Side-chain substitutions in a minibinder against a HIT domain-containing protein

The target is a HIT domain-containing protein, a member of the histidine triad family. The site considered here consists of a helical face, a neighbouring strand and the loops around them. The binder is a miniprotein of 80 residues.

Target sequence: MENCIFCKIIKGEIPCEKVYEDKNFLAFLDIEPVSEGHILVIPKTHVVWMQEADEEMILGIFKLVKKLMRSAKTGIGCDYVNVSVAGADVPHFHIHLIPRYFNDGLPKWPGKKYQEGQSGEIAKKIISTL

Starting binder sequence: GLVYEINEFAIEVVEEETGAGITIGKEFAEATKGMTEDQFAELGKIIYKLFKKNPVAPAEKLQELKQQLLEYLKEVKAKQ

Predicted starting complex, target first:
Amino acid sequence: MENCIFCKIIKGEIPCEKVYEDKNFLAFLDIEPVSEGHILVIPKTHVVWMQEADEEMILGIFKLVKKLMRSAKTGIGCDYVNVSVAGADVPHFHIHLIPRYFNDGLPKWPGKKYQEGQSGEIAKKIISTL
Amino acid sequence: GLVYEINEFAIEVVEEETGAGITIGKEFAEATKGMTEDQFAELGKIIYKLFKKNPVAPAEKLQELKQQLLEYLKEVKAKQ
Repeated sequence: MENCIFCKIIKGEIPCEKVYEDKNFLAFLDIEPVSEGHILVIPKTHVVWMQEADEEMILGIFKLVKKLMRSAKTGIGCDYVNVSVAGADVPHFHIHLIPRYFNDGLPKWPGKKYQEGQSGEIAKKIISTL
Repeated sequence: GLVYEINEFAIEVVEEETGAGITIGKEFAEATKGMTEDQFAELGKIIYKLFKKNPVAPAEKLQELKQQLLEYLKEVKAKQ
């Protein structure tokens, strides 16, 4: 994709600190890490959302994620690795791997709560468009 | 779109546009101790298949996902 920064990184047009690469995937350090060792894992085929990927890409990328979680934990020495599949800050499917330490003061699991009655109203909106 | 948060202790899946979500903690933590890469990839596939045709998820679909994940986590734990 001509305007995609991750596609430019895949092509070598923008430098990155690679931690893994194969025919289908690239993993590299986030330039503005939440913590040292924050990794982005991306498919080399440009898809915007996880739902747009095919089944082989999904199986492949999550298999790699599990491997990299162990590698980051061992190599960085963190207490655990947080995996986040989120965001459209860059419209190219990516998975965050963030080294975490107990009591590091970083935000816990993100979560939203419905206001009282809100979930029912949202459900009605969705149902009305079926 | 769906947002996933996963670590050794829990999996949380949230539909961003509605804020609806599920969280599996204890059963997930117990299963992940010995989870293989292939078993972890299957978690991704379960979520992907459920929502491939329906990128916006009503609460019913999220509860269906929770049940499918719980069943799968039981299978993983049973093989340890």

All structures and binding changes here are computed predictions, not measurements. Each candidate is built from the best design so far, called the template, and compared with it. The starting binder is the first template.

1. Is the Glu8→Pro version a better binder than the template? Prediction: no, a much poorer one. In the template, Glu8 sits in a binder loop, forms a salt bridge with target Lys73 and rests against target Tyr80. With proline, the binder cannot be placed confidently on the target. Proline removes the charge and restricts the backbone, and either change could be responsible.

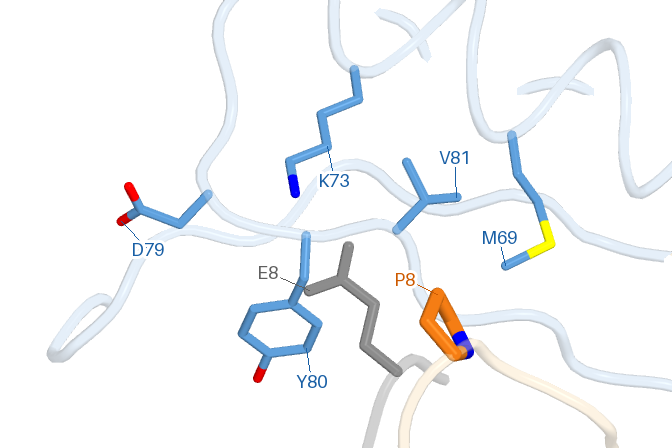
Glu8→Pro laid onto the template's pose, with the old side chain gray, the new one orange and target residues, including Lys73 and Tyr80, blue. Throughout, dashed lines are the polar contacts of just the one model drawn; only those that persist from model to model count as bonds in the text.

2. Is Ala10→Gly better, worse or the same for binding? Prediction: much worse. Ala10, in the binder's second strand, has no steady contact with the target, yet the glycine candidate has no reliable pose. Contacts do not explain this, though glycine's flexibility may destabilize the strand.

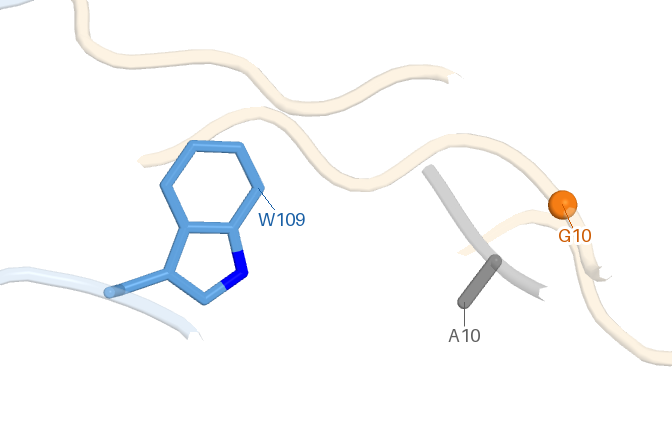
Ala10→Gly, shown with target Trp109.

3. How does Ile6→Lys change affinity? Prediction: it probably lowers it. Ile6, in the binder's first strand, makes a backbone hydrogen bond with target Val83. With lysine that bond disappears and the binder shifts: its Val3 leaves target Ala86, and its Tyr4 loses both target Met50 and a backbone bond to target Val85. Isoleucine favors strand geometry and may help keep the two backbones aligned.

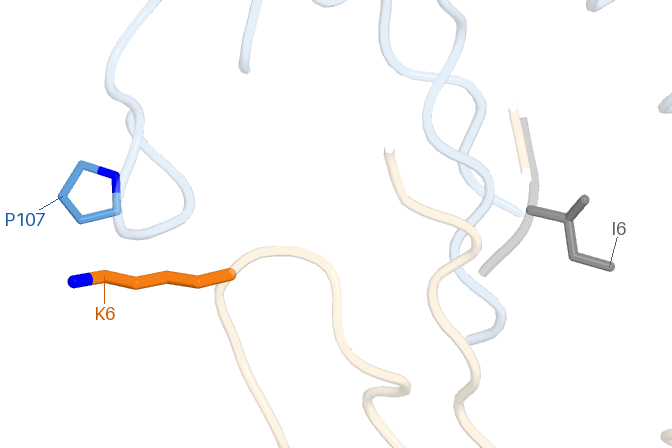
Ile6→Lys, with the old binder laid onto the new pose and target Pro107 drawn.

4. Does Phe9→Leu + Met35→Phe + Glu37→Lys improve, impair or maintain binding? Prediction: it likely impairs it severely. In the template's loops, Phe9 lies against target Tyr80 and Phe102, and Met35 grazes target Lys66. Glu37, in the second helix, meets target Lys63, Lys66 and Lys67. No convincing complex emerges for the candidate. A lysine among lysines suggests repulsion, and leucine offers no aromatic ring, but the effects cannot be separated.

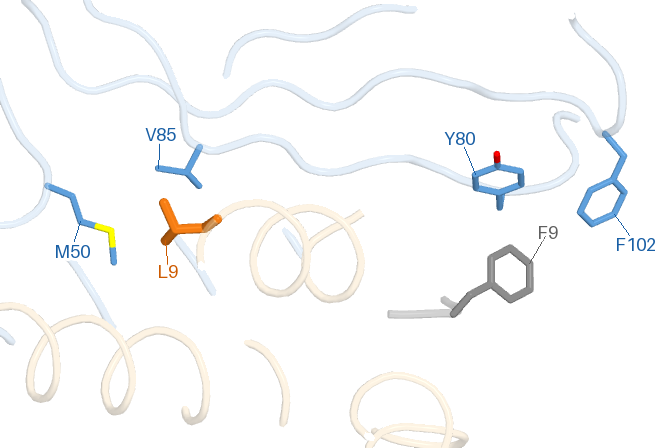
Phe9→Leu on the template's pose, with target Met50, Tyr80, Val85 and Phe102.

5. What is the verdict on Glu5→Trp? Prediction: strongly detrimental. From the binder's first strand, Glu5 hydrogen-bonds to target Asn82 and Ser84 and touches target Trp109. Tryptophan leaves the binder's placement uncertain, plausibly because it cannot accept hydrogen bonds as a carboxylate does.

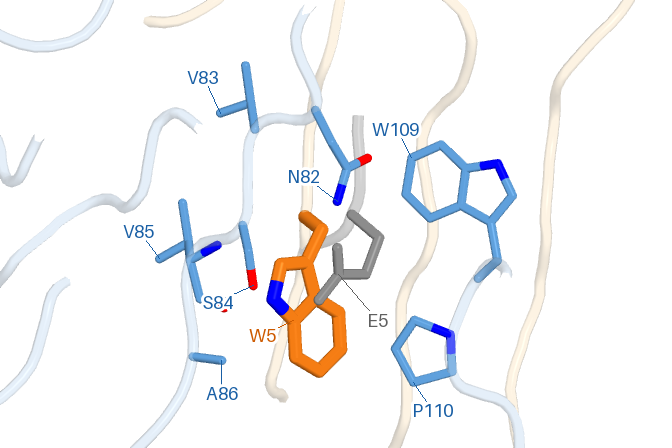
Glu5→Trp on the template's pose, with target residues including Asn82, Ser84 and Trp109.

6. Is binding preserved with Glu5→Met? Prediction: no, it is greatly reduced. Methionine is flexible and much nearer glutamate in size, yet again no dependable pose results. Bulk alone is therefore an unlikely explanation, whereas losing the polar bonds to target Asn82 and Ser84 fits both substitutions.

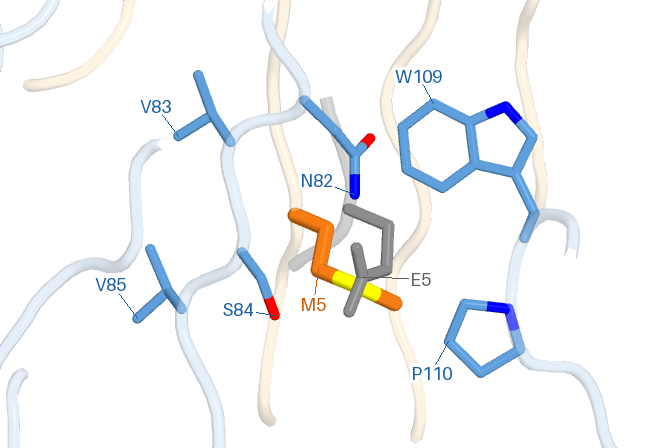
Glu5→Met on the template's pose, with target residues including Asn82, Ser84 and Trp109.

7. Does Asn7→Glu + Phe40→Ile + Lys52→Thr make a better binder than the template? Prediction: no, a far poorer one. Asn7, in the binder's first strand, touches target Tyr80 and hydrogen-bonds to target Asn82. On the second helix, Phe40 nestles among target Phe62, Val65, Lys66 and Met69, while Lys52 only brushes target Gln51 and Ala53. The candidate has no well-defined position. Losing the amide or the ring could each be costly, but no single substitution can be blamed.

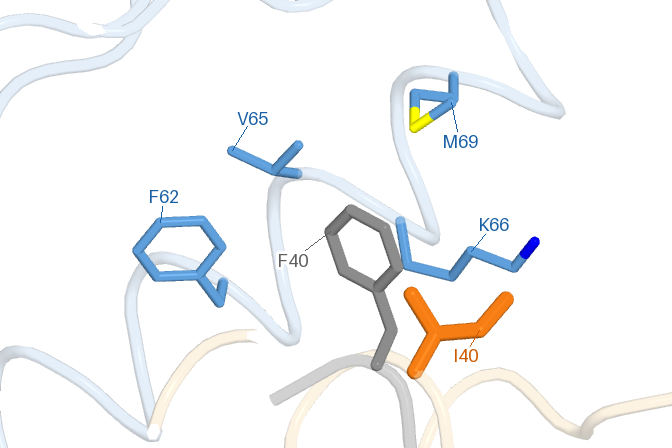
Phe40→Ile on the template's pose, with target Phe62, Val65, Lys66 and Met69.

8. Is Glu5→Lys + Glu8→Lys + Glu16→Asp better, worse or the same? Prediction: far worse. The binder reverses the charge of Glu5, which bonds to target Asn82 and Ser84, and of Glu8, which pairs with target Lys73. It also shortens loop residue Glu16, which has a backbone hydrogen bond with target Lys112. No trustworthy arrangement remains. Repulsion from Lys73 may contribute, though other replacements of Glu5 alone are already very damaging.

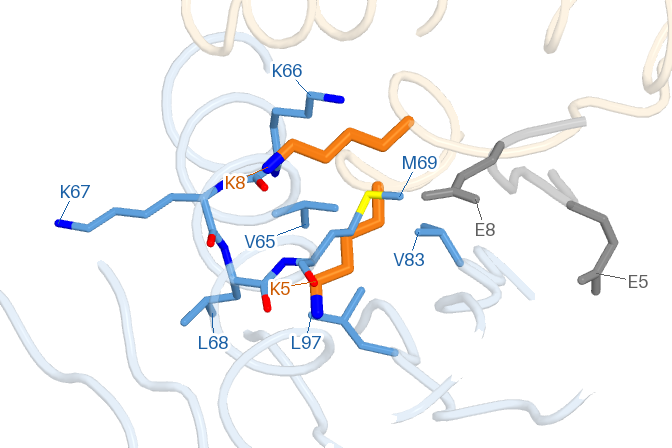
Glu5→Lys + Glu8→Lys on the template's pose, with target residues including Lys66, Met69 and Val83.

9. How does Glu5→Tyr + Phe40→Ile + Lys45→Leu change affinity? Prediction: it probably lowers it sharply. The binder gives up the carboxylate facing target Ser84, the ring beside target Phe62, and a second-helix lysine lying against target Glu55 and Leu59. Its pose becomes unreliable. Leucine could suit Leu59 but offers no charge to complement Glu55. The loss cannot be apportioned from this candidate.

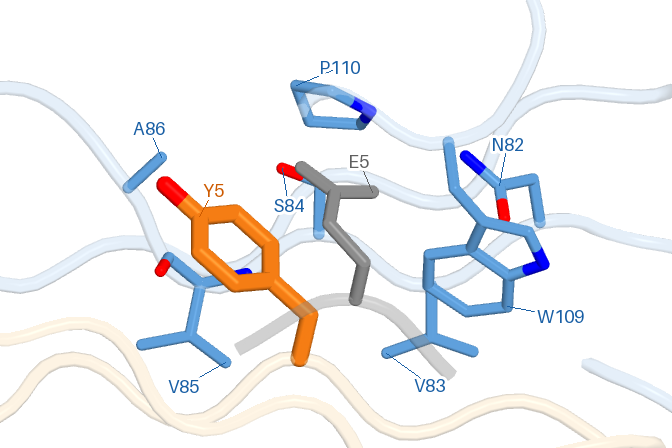
Glu5→Tyr from the combined candidate on the template's pose, with target residues including Asn82, Ser84 and Trp109.

10. Would Glu5→Tyr alone improve, impair or maintain binding? Prediction: it likely impairs it severely. This substitution is enough to leave the complex unresolved, with binder Phe40 and Lys45 intact. A hydroxyl on a rigid ring apparently cannot stand in for the carboxylate beside target Asn82 and Ser84. The starting binder is still the template.

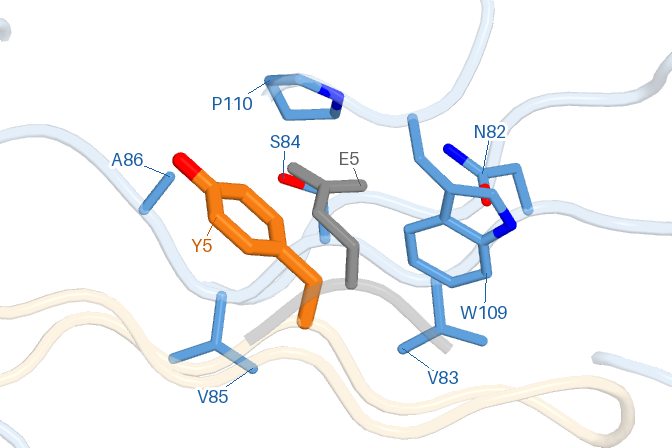
Glu5→Tyr alone on the template's pose, with target residues including Asn82, Ser84 and Trp109.

11. And the verdict on Thr32→Asp? Prediction: strongly beneficial. Thr32, in the binder's first helix, scarcely reaches target Lys66, whereas aspartate forms a salt bridge with it. Elsewhere, binder Glu8 settles against target Lys73, binder Met35 gains a backbone hydrogen bond to target Arg70, and binder Phe51 meets target Met50. An added negative charge beside this basic patch may seat the whole binder more closely. This candidate becomes the template.

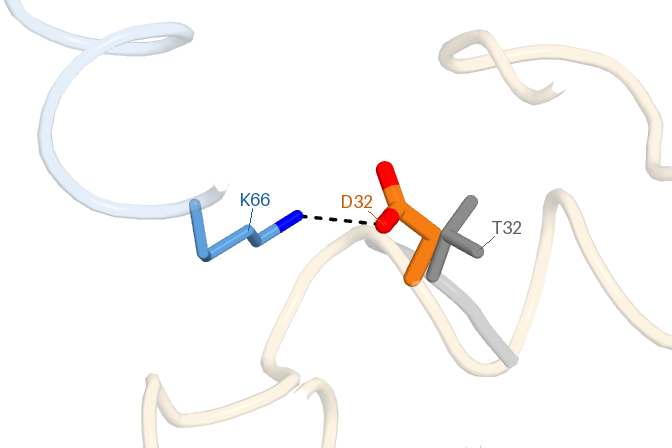
Thr32→Asp, shown with target Lys66.

12. Is binding preserved with Tyr4→Phe? Prediction: preserved and improved. Either residue, in the binder's first strand, lies against target Met50, Phe62 and Val85 and makes a backbone hydrogen bond with Val85. The unchanged contacts do not explain the gain, but these nonpolar neighbours may prefer a ring without a hydroxyl, which is costly to remove from water. Phe4 joins Asp32 in the template.

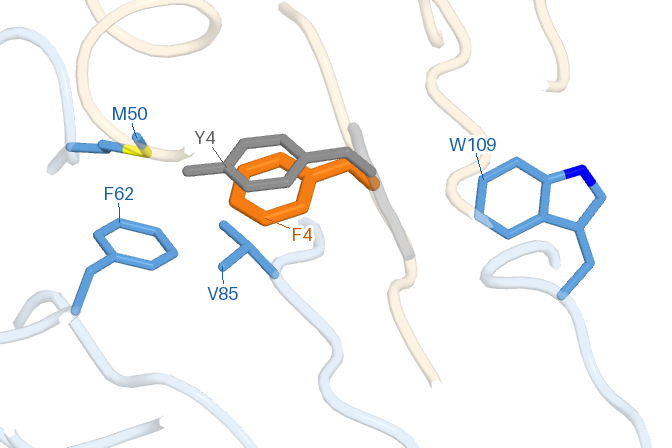
Tyr4→Phe, shown with target Met50, Phe62, Val85 and Trp109.

13. Is the Ile6→Leu + Glu8→Asp + Tyr48→Lys version a better binder? Prediction: no, a much poorer one. In the template, Ile6 pairs with the backbone of target Val83, and Glu8 bridges to target Lys73. Tyr48, on the second helix, covers target Met50, Gln51, Ala53, Glu55 and Ile58 and hydrogen-bonds to the Ala53 backbone. The candidate cannot be positioned with confidence. Losing that broad ring is a plausible cause, but the two conservative substitutions may matter too.

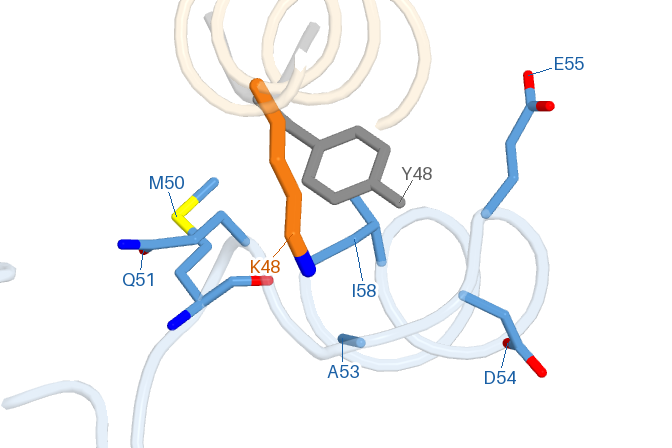
Tyr48→Lys on the template's pose, with target residues including Met50, Ala53, Glu55 and Ile58.

14. Is Ile6→Arg better, worse or the same? Prediction: much worse. The backbone bond to target Val83 is lost, and arginine finds no lasting partner. Binder Phe4 leaves target Met50, and binder Asn7 leaves target Tyr80 and Asn82, although binder Asp32 gains a backbone hydrogen bond to target Lys66. As with lysine, a long, positive side chain here seems to disturb its neighbours along the strand.

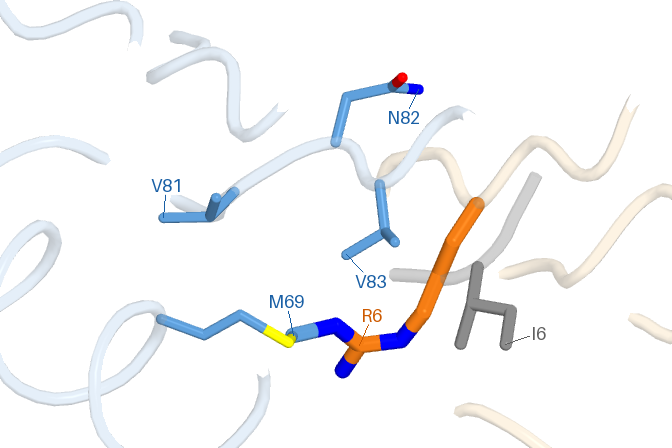
Ile6→Arg, shown with target Met69, Val81, Asn82 and Val83.

15. What does Phe40→Glu do to affinity? Prediction: it probably lowers it greatly. The binder's ring occupies a largely nonpolar patch formed by target Phe62, Val65, Lys66 and Met69, and glutamate yields no credible pose. Despite the nearby lysine, trading hydrophobic packing for a partly buried charge is presumably too costly.

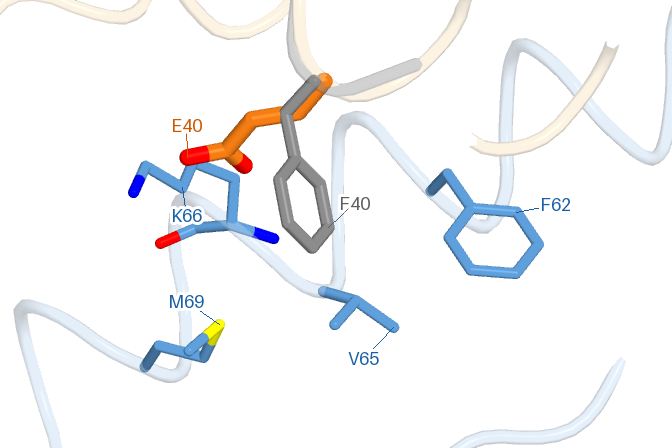
Phe40→Glu on the template's pose, with target Phe62, Val65, Lys66 and Met69.

16. Should we expect Asn7→Tyr to improve, impair or maintain binding? Prediction: it likely impairs it severely. Tyrosine still touches target Tyr80 and Asn82, but the hydrogen bond to Asn82 is gone, and binder Phe51 loses contact with target Met50. This suggests that a small, well-placed polar group is worth more here than extra surface.

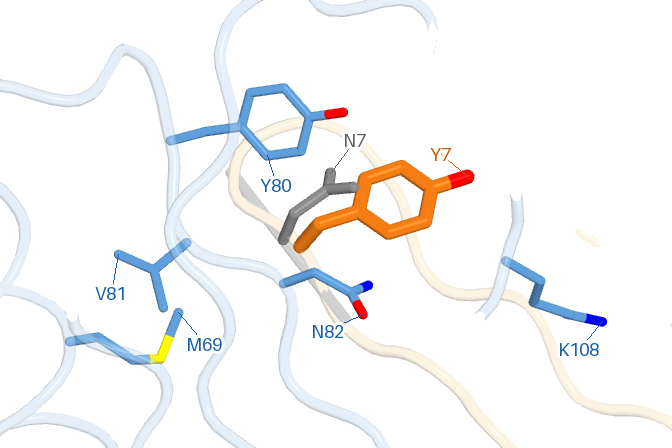
Asn7→Tyr, shown with target residues including Tyr80 and Asn82.

17. What is the verdict on Gly44→Val + Tyr48→Trp + Phe51→Gln? Prediction: beneficial. All three lie in the binder's second helix. Gly44 only skims target Met50, Ile58 and Phe62, whereas valine presses against Phe62. Trp48 keeps most of tyrosine's contacts, exchanges target Gln51 for Asp54, and hydrogen-bonds to the backbone of target Met50 as well as Ala53. Binder Gln51 gives up target Met50 but hydrogen-bonds to the target's own Gln51. Elsewhere, binder Glu37 gains a salt bridge with target Lys67, and binder Glu42 and Lys52 meet target Leu59 and Gln51, respectively. Fuller packing and added polar bonds may both help, but the credit belongs to the set, and all three are kept.

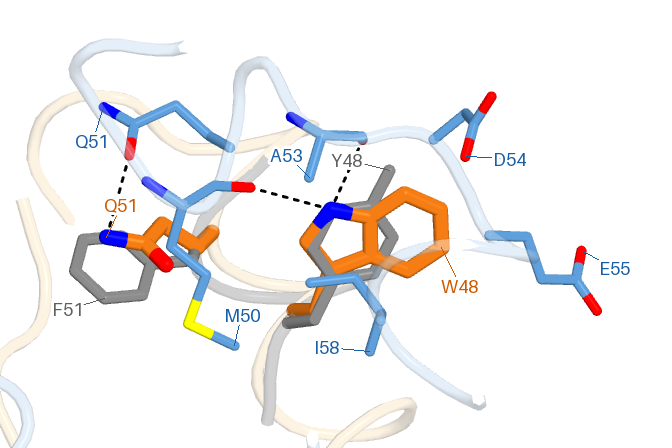
Tyr48→Trp + Phe51→Gln, shown with target Met50, Gln51, Ala53, Asp54, Glu55 and Ile58.

The best design overall is candidate 17, which carries Tyr4→Phe + Thr32→Asp + Gly44→Val + Tyr48→Trp + Phe51→Gln. Its interface is modelled with confidence, and it is predicted to bind far better than the starting binder.

Final binder sequence: GLVFEINEFAIEVVEEETGAGITIGKEFAEADKGMTEDQFAELVKIIWKLQKKNPVAPAEKLQELKQQLLEYLKEVKAKQ

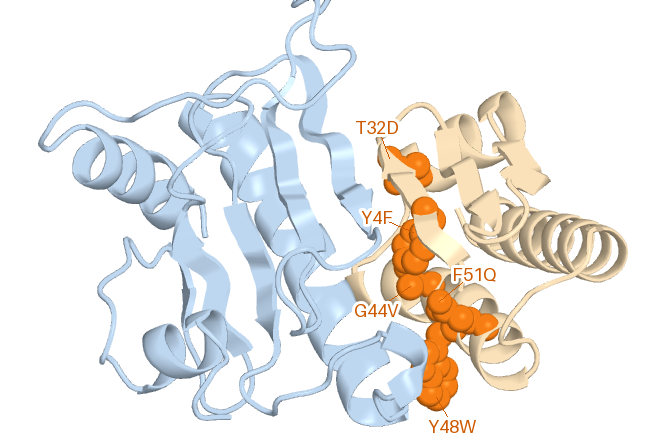
The whole final complex, with the target pale blue, the binder pale orange and the side chains that differ from the start as orange spheres.

So what does this target want from a binder? The predictions favor a strand that pairs with the backbone of target Val83 and Val85. Along it, the binder does best with a nonpolar ring at position 4, glutamate at 5, isoleucine at 6 and a small amide at 7, followed by an acidic loop residue at 8 facing target Lys73. The reason for preferring Glu5 remains tentative, since in the final model it touches target Ser84 without its earlier hydrogen bonds.

Against the target's helical face, the predictions favor a hydrophobic centre with a charged rim. Binder Phe40 covers target Phe62 and Val65, while binder Val44, Trp48 and Gln51, supported only as a group, extend the packing and hydrogen bonding toward target Met50 and Gln51. Acidic binder residues at 32, 37 and 38 complement target Lys63, Lys66, Lys67 and Arg70, with the clearest evidence for Asp32.

The predictions disfavor aromatic residues or methionine at binder position 5, positive charge at 6, tyrosine at 7, proline at 8 and a carboxylate at 40. They also disfavor glycine at 10, a reminder that a residue can matter without steadily touching the target.